# Reading an antibody interface with phosphoglycolate phosphatase

The target is phosphoglycolate phosphatase from an unclassified Bacillus. Its site is a largely helical surface, bordered by loops, that mixes charged and nonpolar side chains.

Target sequence: MNFLWDFDGTIFDTYPSYTKLFREVTGNRIPEEEVRSQLKVSFGHAFSYFKLTEEESARMRREVRLIGVDAFKLFPGIEEVLKMADTNVIMTHKEKEDVQKVLEHHGLYHYFTEIVGQEDGFPRKPDPQAYRYLHDKYRIDLAIGDRALDLEPARILGIRTLSFQNRNSDADYYLDDYRDFEKKVWPLLEK

Starting antibody Fv: VH: QVQLQQSGAELARPGASVKLSCKASGYTFIIPYINWVKQRTGQGLEWIGEIFLIAGIAYYNEKFKGKATLTADKSSSTAYMQLSSLTSEDSAVYFCTRLAVAQTERYKDKGYWGQGTLVTVSA VL: QAVVTQESALTTSPGETVTLTCRSSTGADASKFVFNWVQEKPDHLFTGLIGGSISRVPGVPARFSGSLIGDKAALTITGAQTEDEAIYFCALWDPAHLVFGGGTKLTVL

In silico complex, binder last:
Amino acid sequence: MNFLWDFDGTIFDTYPSYTKLFREVTGNRIPEEEVRSQLKVSFGHAFSYFKLTEEESARMRREVRLIGVDAFKLFPGIEEVLKMADTNVIMTHKEKEDVQKVLEHHGLYHYFTEIVGQEDGFPRKPDPQAYRYLHDKYRIDLAIGDRALDLEPARILGIRTLSFQNRNSDADYYLDDYRDFEKKVWPLLEK
Amino acid sequence: QVQLQQSGAELARPGASVKLSCKASGYTFIIPYINWVKQRTGQGLEWIGEIFLIAGIAYYNEKFKGKATLTADKSSSTAYMQLSSLTSEDSAVYFCTRLAVAQTERYKDKGYWGQGTLVTVSA
Amino acid sequence: QAVVTQESALTTSPGETVTLTCRSSTGADASKFVFNWVQEKPDHLFTGLIGGSISRVPGVPARFSGSLIGDKAALTITGAQTEDEAIYFCALWDPAHLVFGGGTKLTVL
Repeated sequence: MNFLWDFDGTIFDTYPSYTKLFREVTGNRIPEEEVRSQLKVSFGHAFSYFKLTEEESARMRREVRLIGVDAFKLFPGIEEVLKMADTNVIMTHKEKEDVQKVLEHHGLYHYFTEIVGQEDGFPRKPDPQAYRYLHDKYRIDLAIGDRALDLEPARILGIRTLSFQNRNSDADYYLDDYRDFEKKVWPLLEK
Repeated sequence: QVQLQQSGAELARPGASVKLSCKASGYTFIIPYINWVKQRTGQGLEWIGEIFLIAGIAYYNEKFKGKATLTADKSSSTAYMQLSSLTSEDSAVYFCTRLAVAQTERYKDKGYWGQGTLVTVSA
Repeated sequence: QAVVTQESALTTSPGETVTLTCRSSTGADASKFVFNWVQEKPDHLFTGLIGGSISRVPGVPARFSGSLIGDKAALTITGAQTEDEAIYFCALWDPAHLVFGGGTKLTVL
């Protein structure tokens, strides 16, 4: 089984750190839940929705890269799922270097065969080309993400999808806790 | 048996347009994407573009933007390529293909090539 | 965009091992690309041989194998046969553009 992963909100619980920063940049006037829900659509959406000034937007883009690698926490059970795969790959809009540093800090970098990041020049999700590249190279059995944006490219390619902690996305499987993956998802993948 | 069946040969005048088709046929079939390729006599292969049939999204080699237009009808599993403003340089055999992907223990896929469609542009 | 380079022609004999190579003009490691190998026989008969850089396509004879070595993809025919006389194209994705090599004419004498 070969798995394709999103990074933010899928391998690492990054949104608490992003939400904290966004609230600081905007003067802590917006409720945490409202900020979090709009950031999960996309950063660009959130900037437009809350009408950030250009200065606020630039600060957010700059400072999000300065968040320490130790601020991002793993979701429980993720390593056990990574061990079940023959191949794990990542598709992300982040810089590969930033992803690699976080993975190395947590001792997980060795589970991943390839990371497709911003530097690779693929069009952004939901464009299918990055997913097609990884699928042609590795034959992906399952794409895992927390947003509809992460799953749509896989659906276009006929790749099975797992929506993590998001019941509102259209996906083949749903999971809220990776500790349940072997019991709830793995038997359905095996045919 | 799954195969890609292409439309018949085209004879056209300079300045005209032609529309080629590529239909996937077989008992079980959804090809998620198809590539179009040009081969002039005695020459190599040129990539024209890629069409994702489910979403109808197309991507082009820059050389063929404005020359080729890729479309799809997912209900009939058919991809189309329209060539516009034809010149003698468009005389070639055109192929549709879904190139083979990585093989795994659980997944075997030999890929597919259409038989080719000859386009001849003459005054 | 990358230019893909192949040998223009190679000659071998029945029973011999021959290796065809394919590389990007960028000099990048071959693992950065996804290679395909395709055989063309007379009257535009195309057959896929290798997908995903190294995977032999179902139904392709076991004498064909794909590999990556440094900046090259390689197609090896172990024990060439007279029916293997053909033109062999490699193709790569870079990364969103498919690029074909010029093809290698293999002659089996």

Every structure and effect described here is computed, not measured. Numbering is sequential along each chain, and residues without a heavy-chain or light-chain label belong to the target. Each candidate is made from, and compared with, the template, meaning the best design so far.

## The heavy-chain loops

Heavy-chain Pro32 rests against Leu157, and heavy-chain Arg106 against Met1. Would changing proline 32 to asparagine and arginine 106 to leucine be a step backward?

Prediction: Yes, modelled binding worsens. Both new side chains only graze the target, so lost packing is a likely cause.

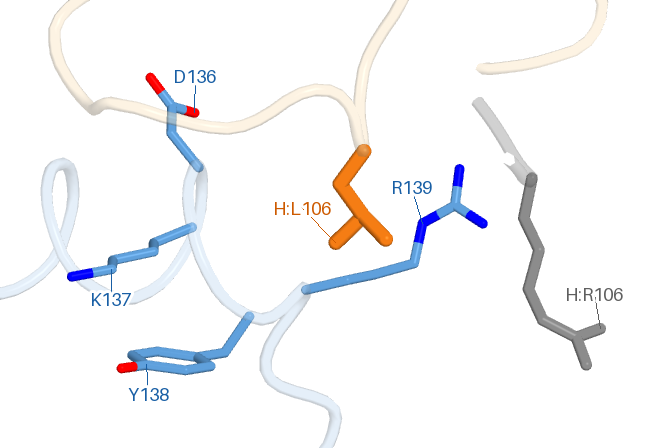
Heavy-chain arginine 106 to leucine, with the old binder overlaid on the new pose: old side chain gray, new orange, and target Asp136 through Arg139 blue. Only one of the repeated predictions is pictured each time, with dashes for its possible hydrogen bonds; the text follows the consensus of the predictions, so the two can differ.

Heavy-chain Glu50 forms a salt bridge with Arg132, while heavy-chain Tyr59 hydrogen-bonds to Asp127 and touches Gln129. True or false: glutamate 50 to glutamine with tyrosine 59 to serine strengthens binding.

Prediction: False; expected binding is far weaker, and no reliable placement emerges. Glutamine lacks the charge and serine the reach of the originals, and either loss could be responsible.

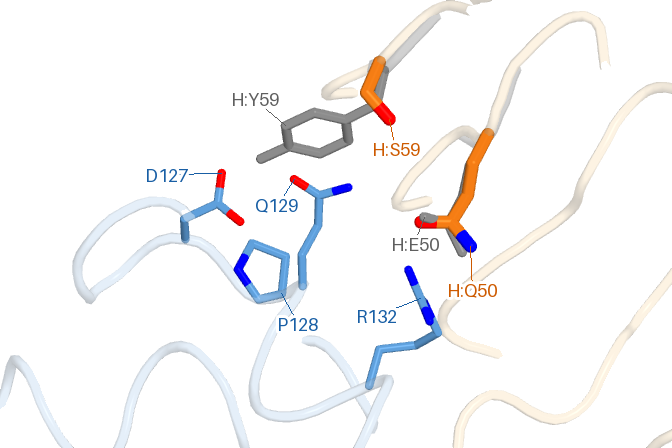
Heavy-chain glutamate 50 to glutamine and tyrosine 59 to serine, overlaid on the template's pose near Asp127, Gln129 and Arg132.

## Around the Arg132 helix

Heavy-chain Phe52 lies against Pro128, Arg132, Ile156 and Leu157; light-chain Val34 meets Tyr133, Asp136 and Lys137. Does a candidate with phenylalanine 52 to valine and valine 34 to glutamine bind more tightly than the template?

Prediction: No; computed binding is much weaker, with no dependable pose. Shrinking the aromatic residue may uncover a nonpolar patch, while glutamine may fit poorly in valine's place.

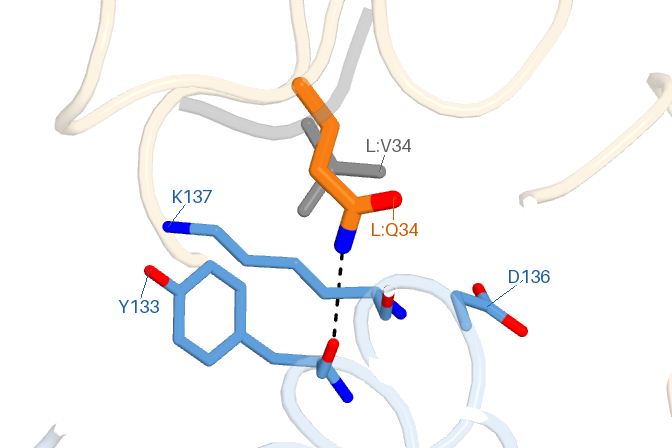
Light-chain valine 34 to glutamine beside Tyr133, Asp136 and Lys137.

Heavy-chain Tyr33 touches Arg132 and Leu157 and hydrogen-bonds to Asp136; heavy-chain Tyr107 leans on Arg139. Would tyrosine 33 to serine with tyrosine 107 to leucine set the binder back?

Prediction: No, it is more like standing still, and the template is kept. Neither replacement holds a steady contact. However, heavy-chain Val101 now reaches His135 and Arg139, and the backbone of heavy-chain Gln103 hydrogen-bonds to Arg139, which may compensate.

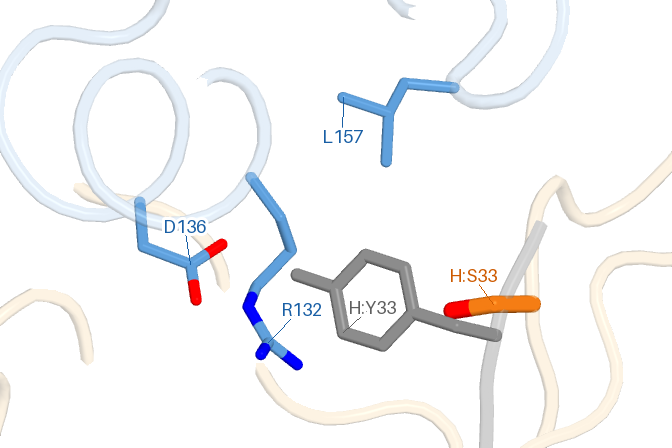
Heavy-chain tyrosine 33 to serine beside Arg132, Asp136 and Leu157.

Light-chain Val34 sits against Tyr133, Asp136 and Lys137, and light-chain Trp93 against Arg132. True or false: valine 34 to tyrosine with tryptophan 93 to glutamate improves binding.

Prediction: False; predicted binding falls sharply, and the antibody's position is uncertain. Glutamate could in principle pair with arginine, but it gives up tryptophan's broad face, and tyrosine may crowd the helix.

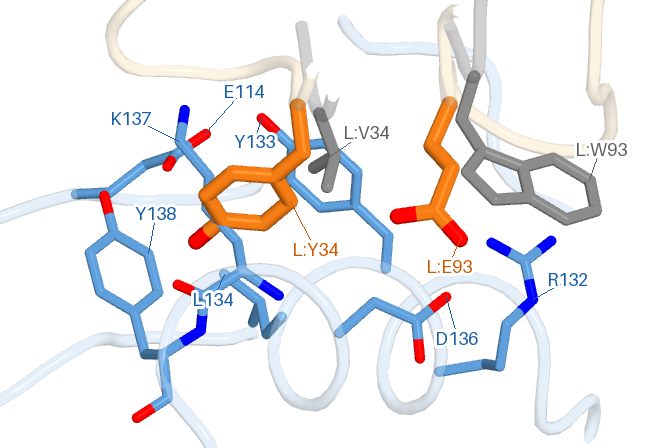
Light-chain valine 34 to tyrosine and tryptophan 93 to glutamate, overlaid on the template's pose near Arg132, Tyr133 and Lys137.

## The Phe122 loop and neighboring helices

Heavy-chain Pro32 contacts Leu157, while light-chain Lys32 just brushes Tyr133. Does changing this proline 32 to aspartate and this lysine 32 to isoleucine give tighter binding?

Prediction: No; modelled binding is weaker. The isoleucine reaches Asp120 and Phe122, but the aspartate lies near Asp136, the pose shifts, and heavy-chain Tyr59 loses its hydrogen bond to Asp127. Repulsion between the acids may outweigh the added packing.

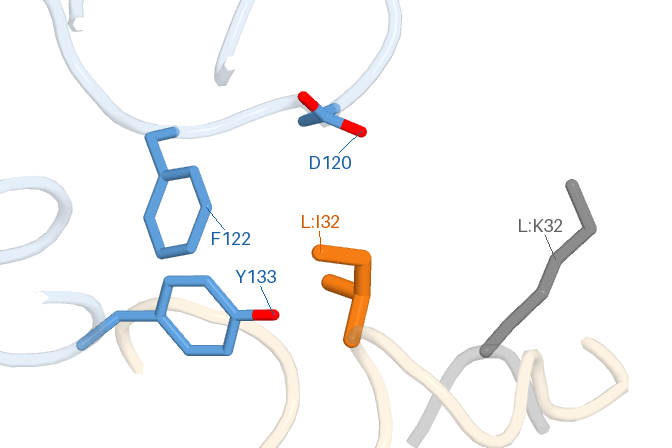
Light-chain lysine 32 to isoleucine near Asp120, Phe122 and Tyr133, with the old binder overlaid on the new pose.

Heavy-chain Glu50 pairs with Arg132, and light-chain Pro95 rests on Phe122. Would glutamate 50 to tryptophan with proline 95 to asparagine be a step backward?

Prediction: Yes, a large one, leaving no trustworthy pose. Both candidates that replace this glutamate fare badly, suggesting that the salt bridge matters, although neither isolates it.

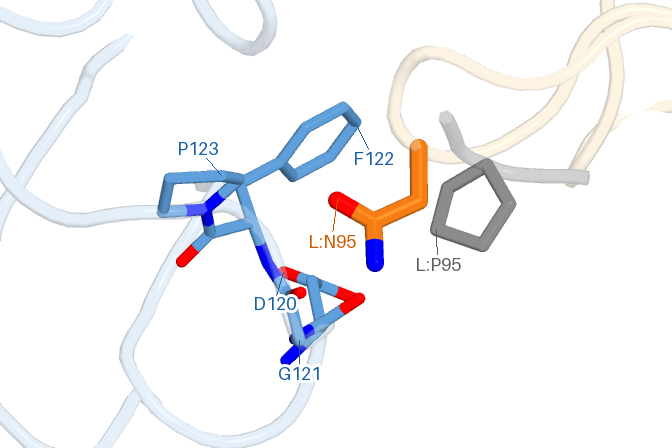
Light-chain proline 95 to asparagine, overlaid on the template's pose near Gly121, Phe122 and Pro123.

Heavy-chain Phe52 covers Pro128, Arg132, Ile156 and Leu157, while the backbone of light-chain Ala96 hydrogen-bonds to Gln129. True or false: phenylalanine 52 to glutamate with alanine 96 to histidine strengthens binding.

Prediction: False; expected binding is far weaker, and the complex has no convincing arrangement. A charge is probably costly on this mostly nonpolar patch, though histidine's bulk may also contribute.

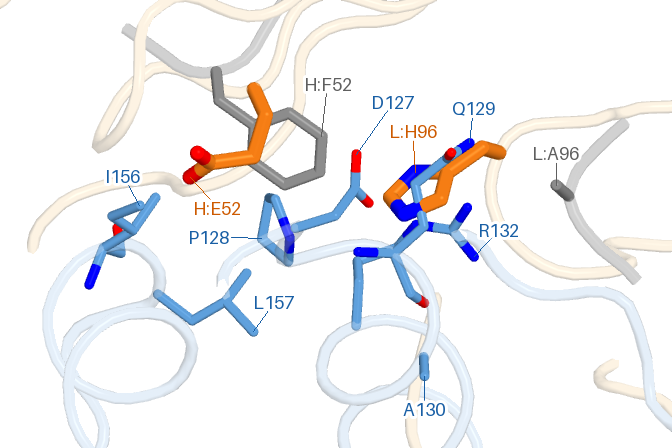
Heavy-chain phenylalanine 52 to glutamate and light-chain alanine 96 to histidine, overlaid on the template's pose near Pro128, Gln129, Ile156 and Leu157.

## The surface from His135 to Arg139

Heavy-chain Val101 touches Asp136, whereas light-chain Ala28 has no lasting target contact. Does a candidate with valine 101 to isoleucine and alanine 28 to glutamate bind more tightly?

Prediction: Yes, computed binding is tighter, and both substitutions enter the template. Isoleucine spans His135, Asp136 and Arg139, while the glutamate finds no steady partner. Better filling by the extra carbon is the likelier explanation, although the substitutions are not tested separately.

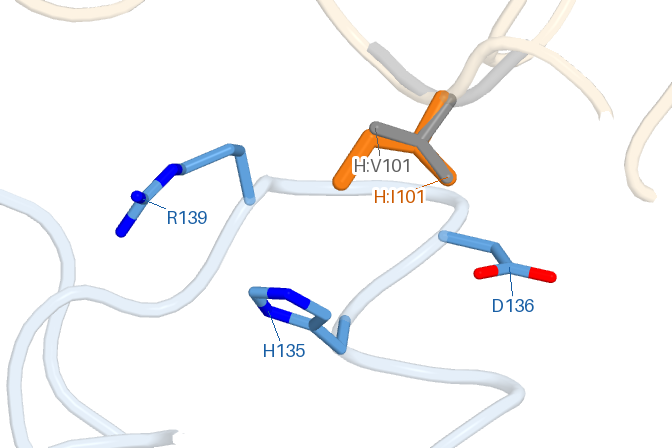
Heavy-chain valine 101 to isoleucine beside His135, Asp136 and Arg139.

The backbone of light-chain Ser31 hydrogen-bonds to Lys137, and light-chain Lys32 skims Tyr133. Would serine 31 to aspartate with lysine 32 to methionine lose ground?

Prediction: Yes, modelled binding worsens greatly. The aspartate forms a salt bridge with Arg124 and a backbone hydrogen bond with Gly44; the methionine meets Phe43, Phe47 and Arg61. These partners lie outside the original site, suggesting that the new contacts come at the expense of a better fit.

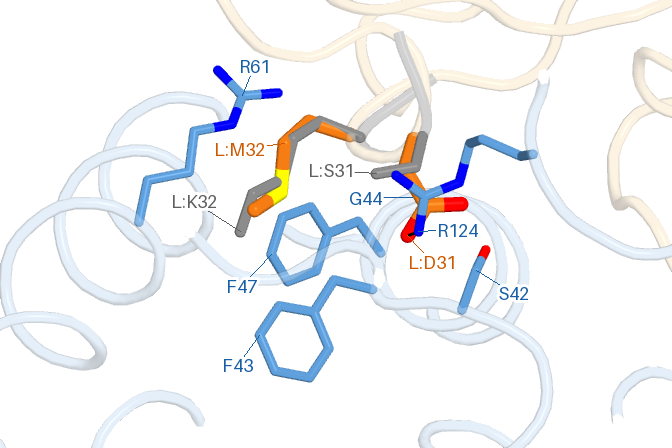
Light-chain serine 31 to aspartate and lysine 32 to methionine near Phe43, Phe47, Arg61 and Arg124, with the old binder overlaid on the new pose.

Heavy-chain Ile101 contacts His135, Asp136 and Arg139. In this template, heavy-chain Arg106 touches Met1 and Glu190 and hydrogen-bonds to the backbone of Leu189 and Glu190. True or false: isoleucine 101 to valine with arginine 106 to glycine improves binding.

Prediction: False; predicted binding drops steeply. Valine keeps only Asp136, and glycine has no stable contact. Lost packing and a floppier loop plausibly outweigh a new hydrogen bond from heavy-chain Thr104 to Arg139.

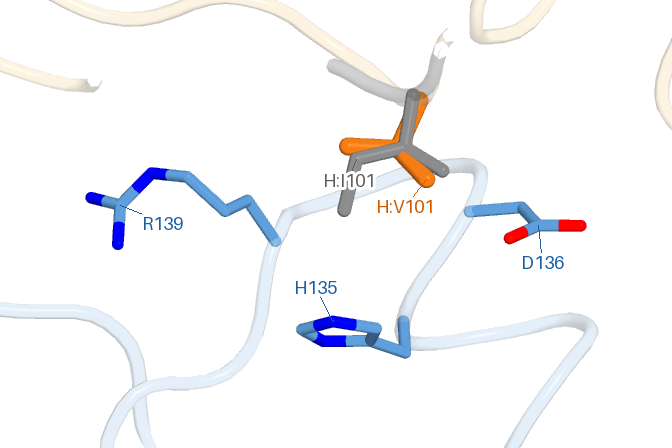
Heavy-chain isoleucine 101 to valine beside His135, Asp136 and Arg139.

Heavy-chain Ile101 lies across His135, Asp136 and Arg139, while light-chain Gly52 scarcely reaches Asp136 and Lys137. Does isoleucine 101 to tyrosine with glycine 52 to alanine tighten binding?

Prediction: No; expected binding is much weaker. Tyrosine keeps the same partners and alanine rests against Lys137, so the contacts do not explain the loss.

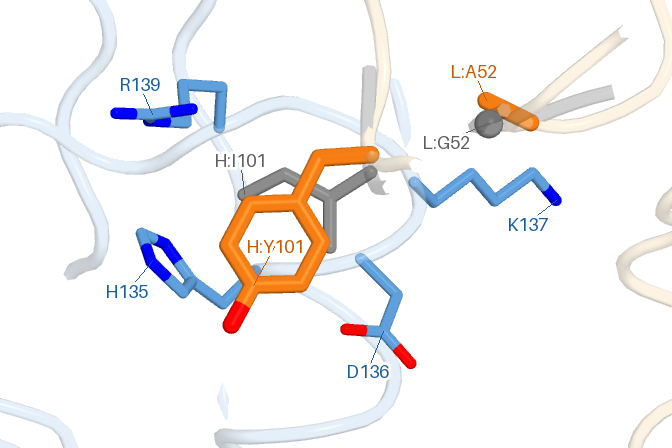
Heavy-chain isoleucine 101 to tyrosine and light-chain glycine 52 to alanine beside His135, Asp136, Lys137 and Arg139.

## The target's termini and the helix flanks

Heavy-chain Arg106 engages Met1, Leu189 and Glu190, and heavy-chain Tyr107 lies against Arg139. Would arginine 106 to asparagine with tyrosine 107 to tryptophan be a step backward?

Prediction: Yes, computed binding is far worse, with no reliable orientation. Asparagine may be too short to reach the termini, and tryptophan may be hard to accommodate.

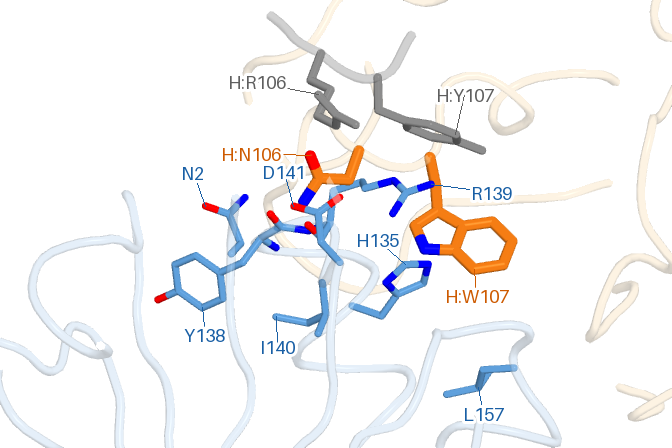
Heavy-chain arginine 106 to asparagine and tyrosine 107 to tryptophan, overlaid on the template's pose near Asn2, Tyr138 and Arg139.

Heavy-chain Tyr33 contacts Arg132, Asp136 and Leu157, while heavy-chain Arg106 reaches both termini. True or false: tyrosine 33 to glutamate with arginine 106 to asparagine strengthens binding.

Prediction: False; modelled binding is far weaker, and the placement is unresolved. Every candidate lacking this arginine loses ground, though always alongside another substitution. Here the glutamate may also repel Asp136.

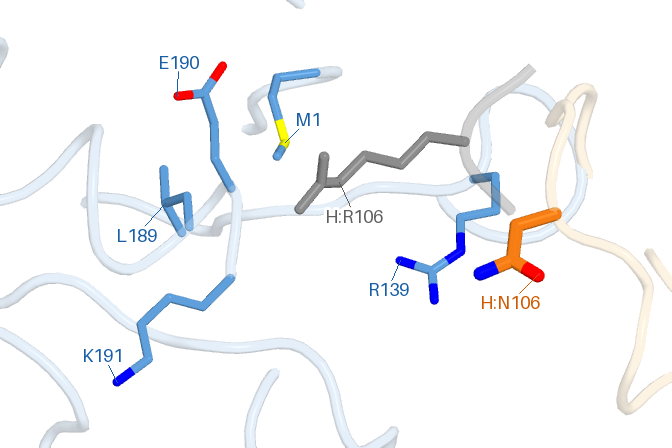
Heavy-chain arginine 106 to asparagine, overlaid on the template's pose near Met1, Leu189 and Glu190.

Heavy-chain Tyr33 touches Arg132 and Leu157 and hydrogen-bonds to Asp136; light-chain Pro95 meets Phe122. Does a candidate with tyrosine 33 to glutamine and proline 95 to lysine bind more tightly?

Prediction: Yes, predicted binding improves, and both substitutions are kept. Glutamine only brushes Arg132, but lysine lies along Gly121 and Phe122 and hydrogen-bonds through its backbone to Arg132. Light-chain Ser31 gains a backbone hydrogen bond to Tyr133. These gains may outweigh the lost heavy-chain contacts, though neither substitution can take sole credit.

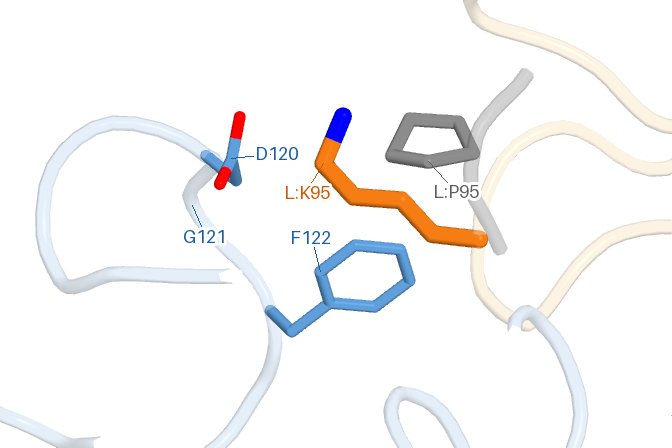
Light-chain proline 95 to lysine beside Asp120, Gly121 and Phe122.

## The whole interface

The best design combines heavy-chain tyrosine 33 to glutamine and valine 101 to isoleucine with light-chain alanine 28 to glutamate and proline 95 to lysine. It is predicted to bind far better than the start, through a confidently modelled interface.

Final sequence: VH: QVQLQQSGAELARPGASVKLSCKASGYTFIIPQINWVKQRTGQGLEWIGEIFLIAGIAYYNEKFKGKATLTADKSSSTAYMQLSSLTSEDSAVYFCTRLAIAQTERYKDKGYWGQGTLVTVSA VL: QAVVTQESALTTSPGETVTLTCRSSTGEDASKFVFNWVQEKPDHLFTGLIGGSISRVPGVPARFSGSLIGDKAALTITGAQTEDEAIYFCALWDKAHLVFGGGTKLTVL

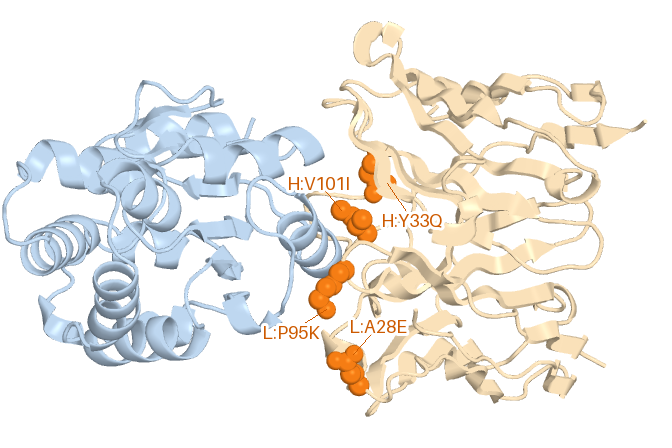
The whole final complex, with the target pale blue, the binder pale orange and the substituted side chains as orange spheres.

Because substitutions come in pairs, preferences at single positions are inferences. Around Arg132, the predictions favor an acid at heavy-chain 50 and a broad aromatic at light-chain 93. They also favor heavy-chain Phe52 over the nonpolar patch, heavy-chain Pro32 against Leu157, heavy-chain Tyr59 bonded to Asp127 and compact light-chain Val34 against the helix. Toward the edges, they favor branched, nonpolar heavy-chain Ile101 and the long side chains of heavy-chain Arg106 and light-chain Lys95. Heavy-chain 33 need not be aromatic.

The predictions disfavor acids near Asp136 or on the nonpolar patch, larger residues at light-chain 34, shorter ones at heavy-chain 106, and changes that draw light-chain 31 and 32 away from the site.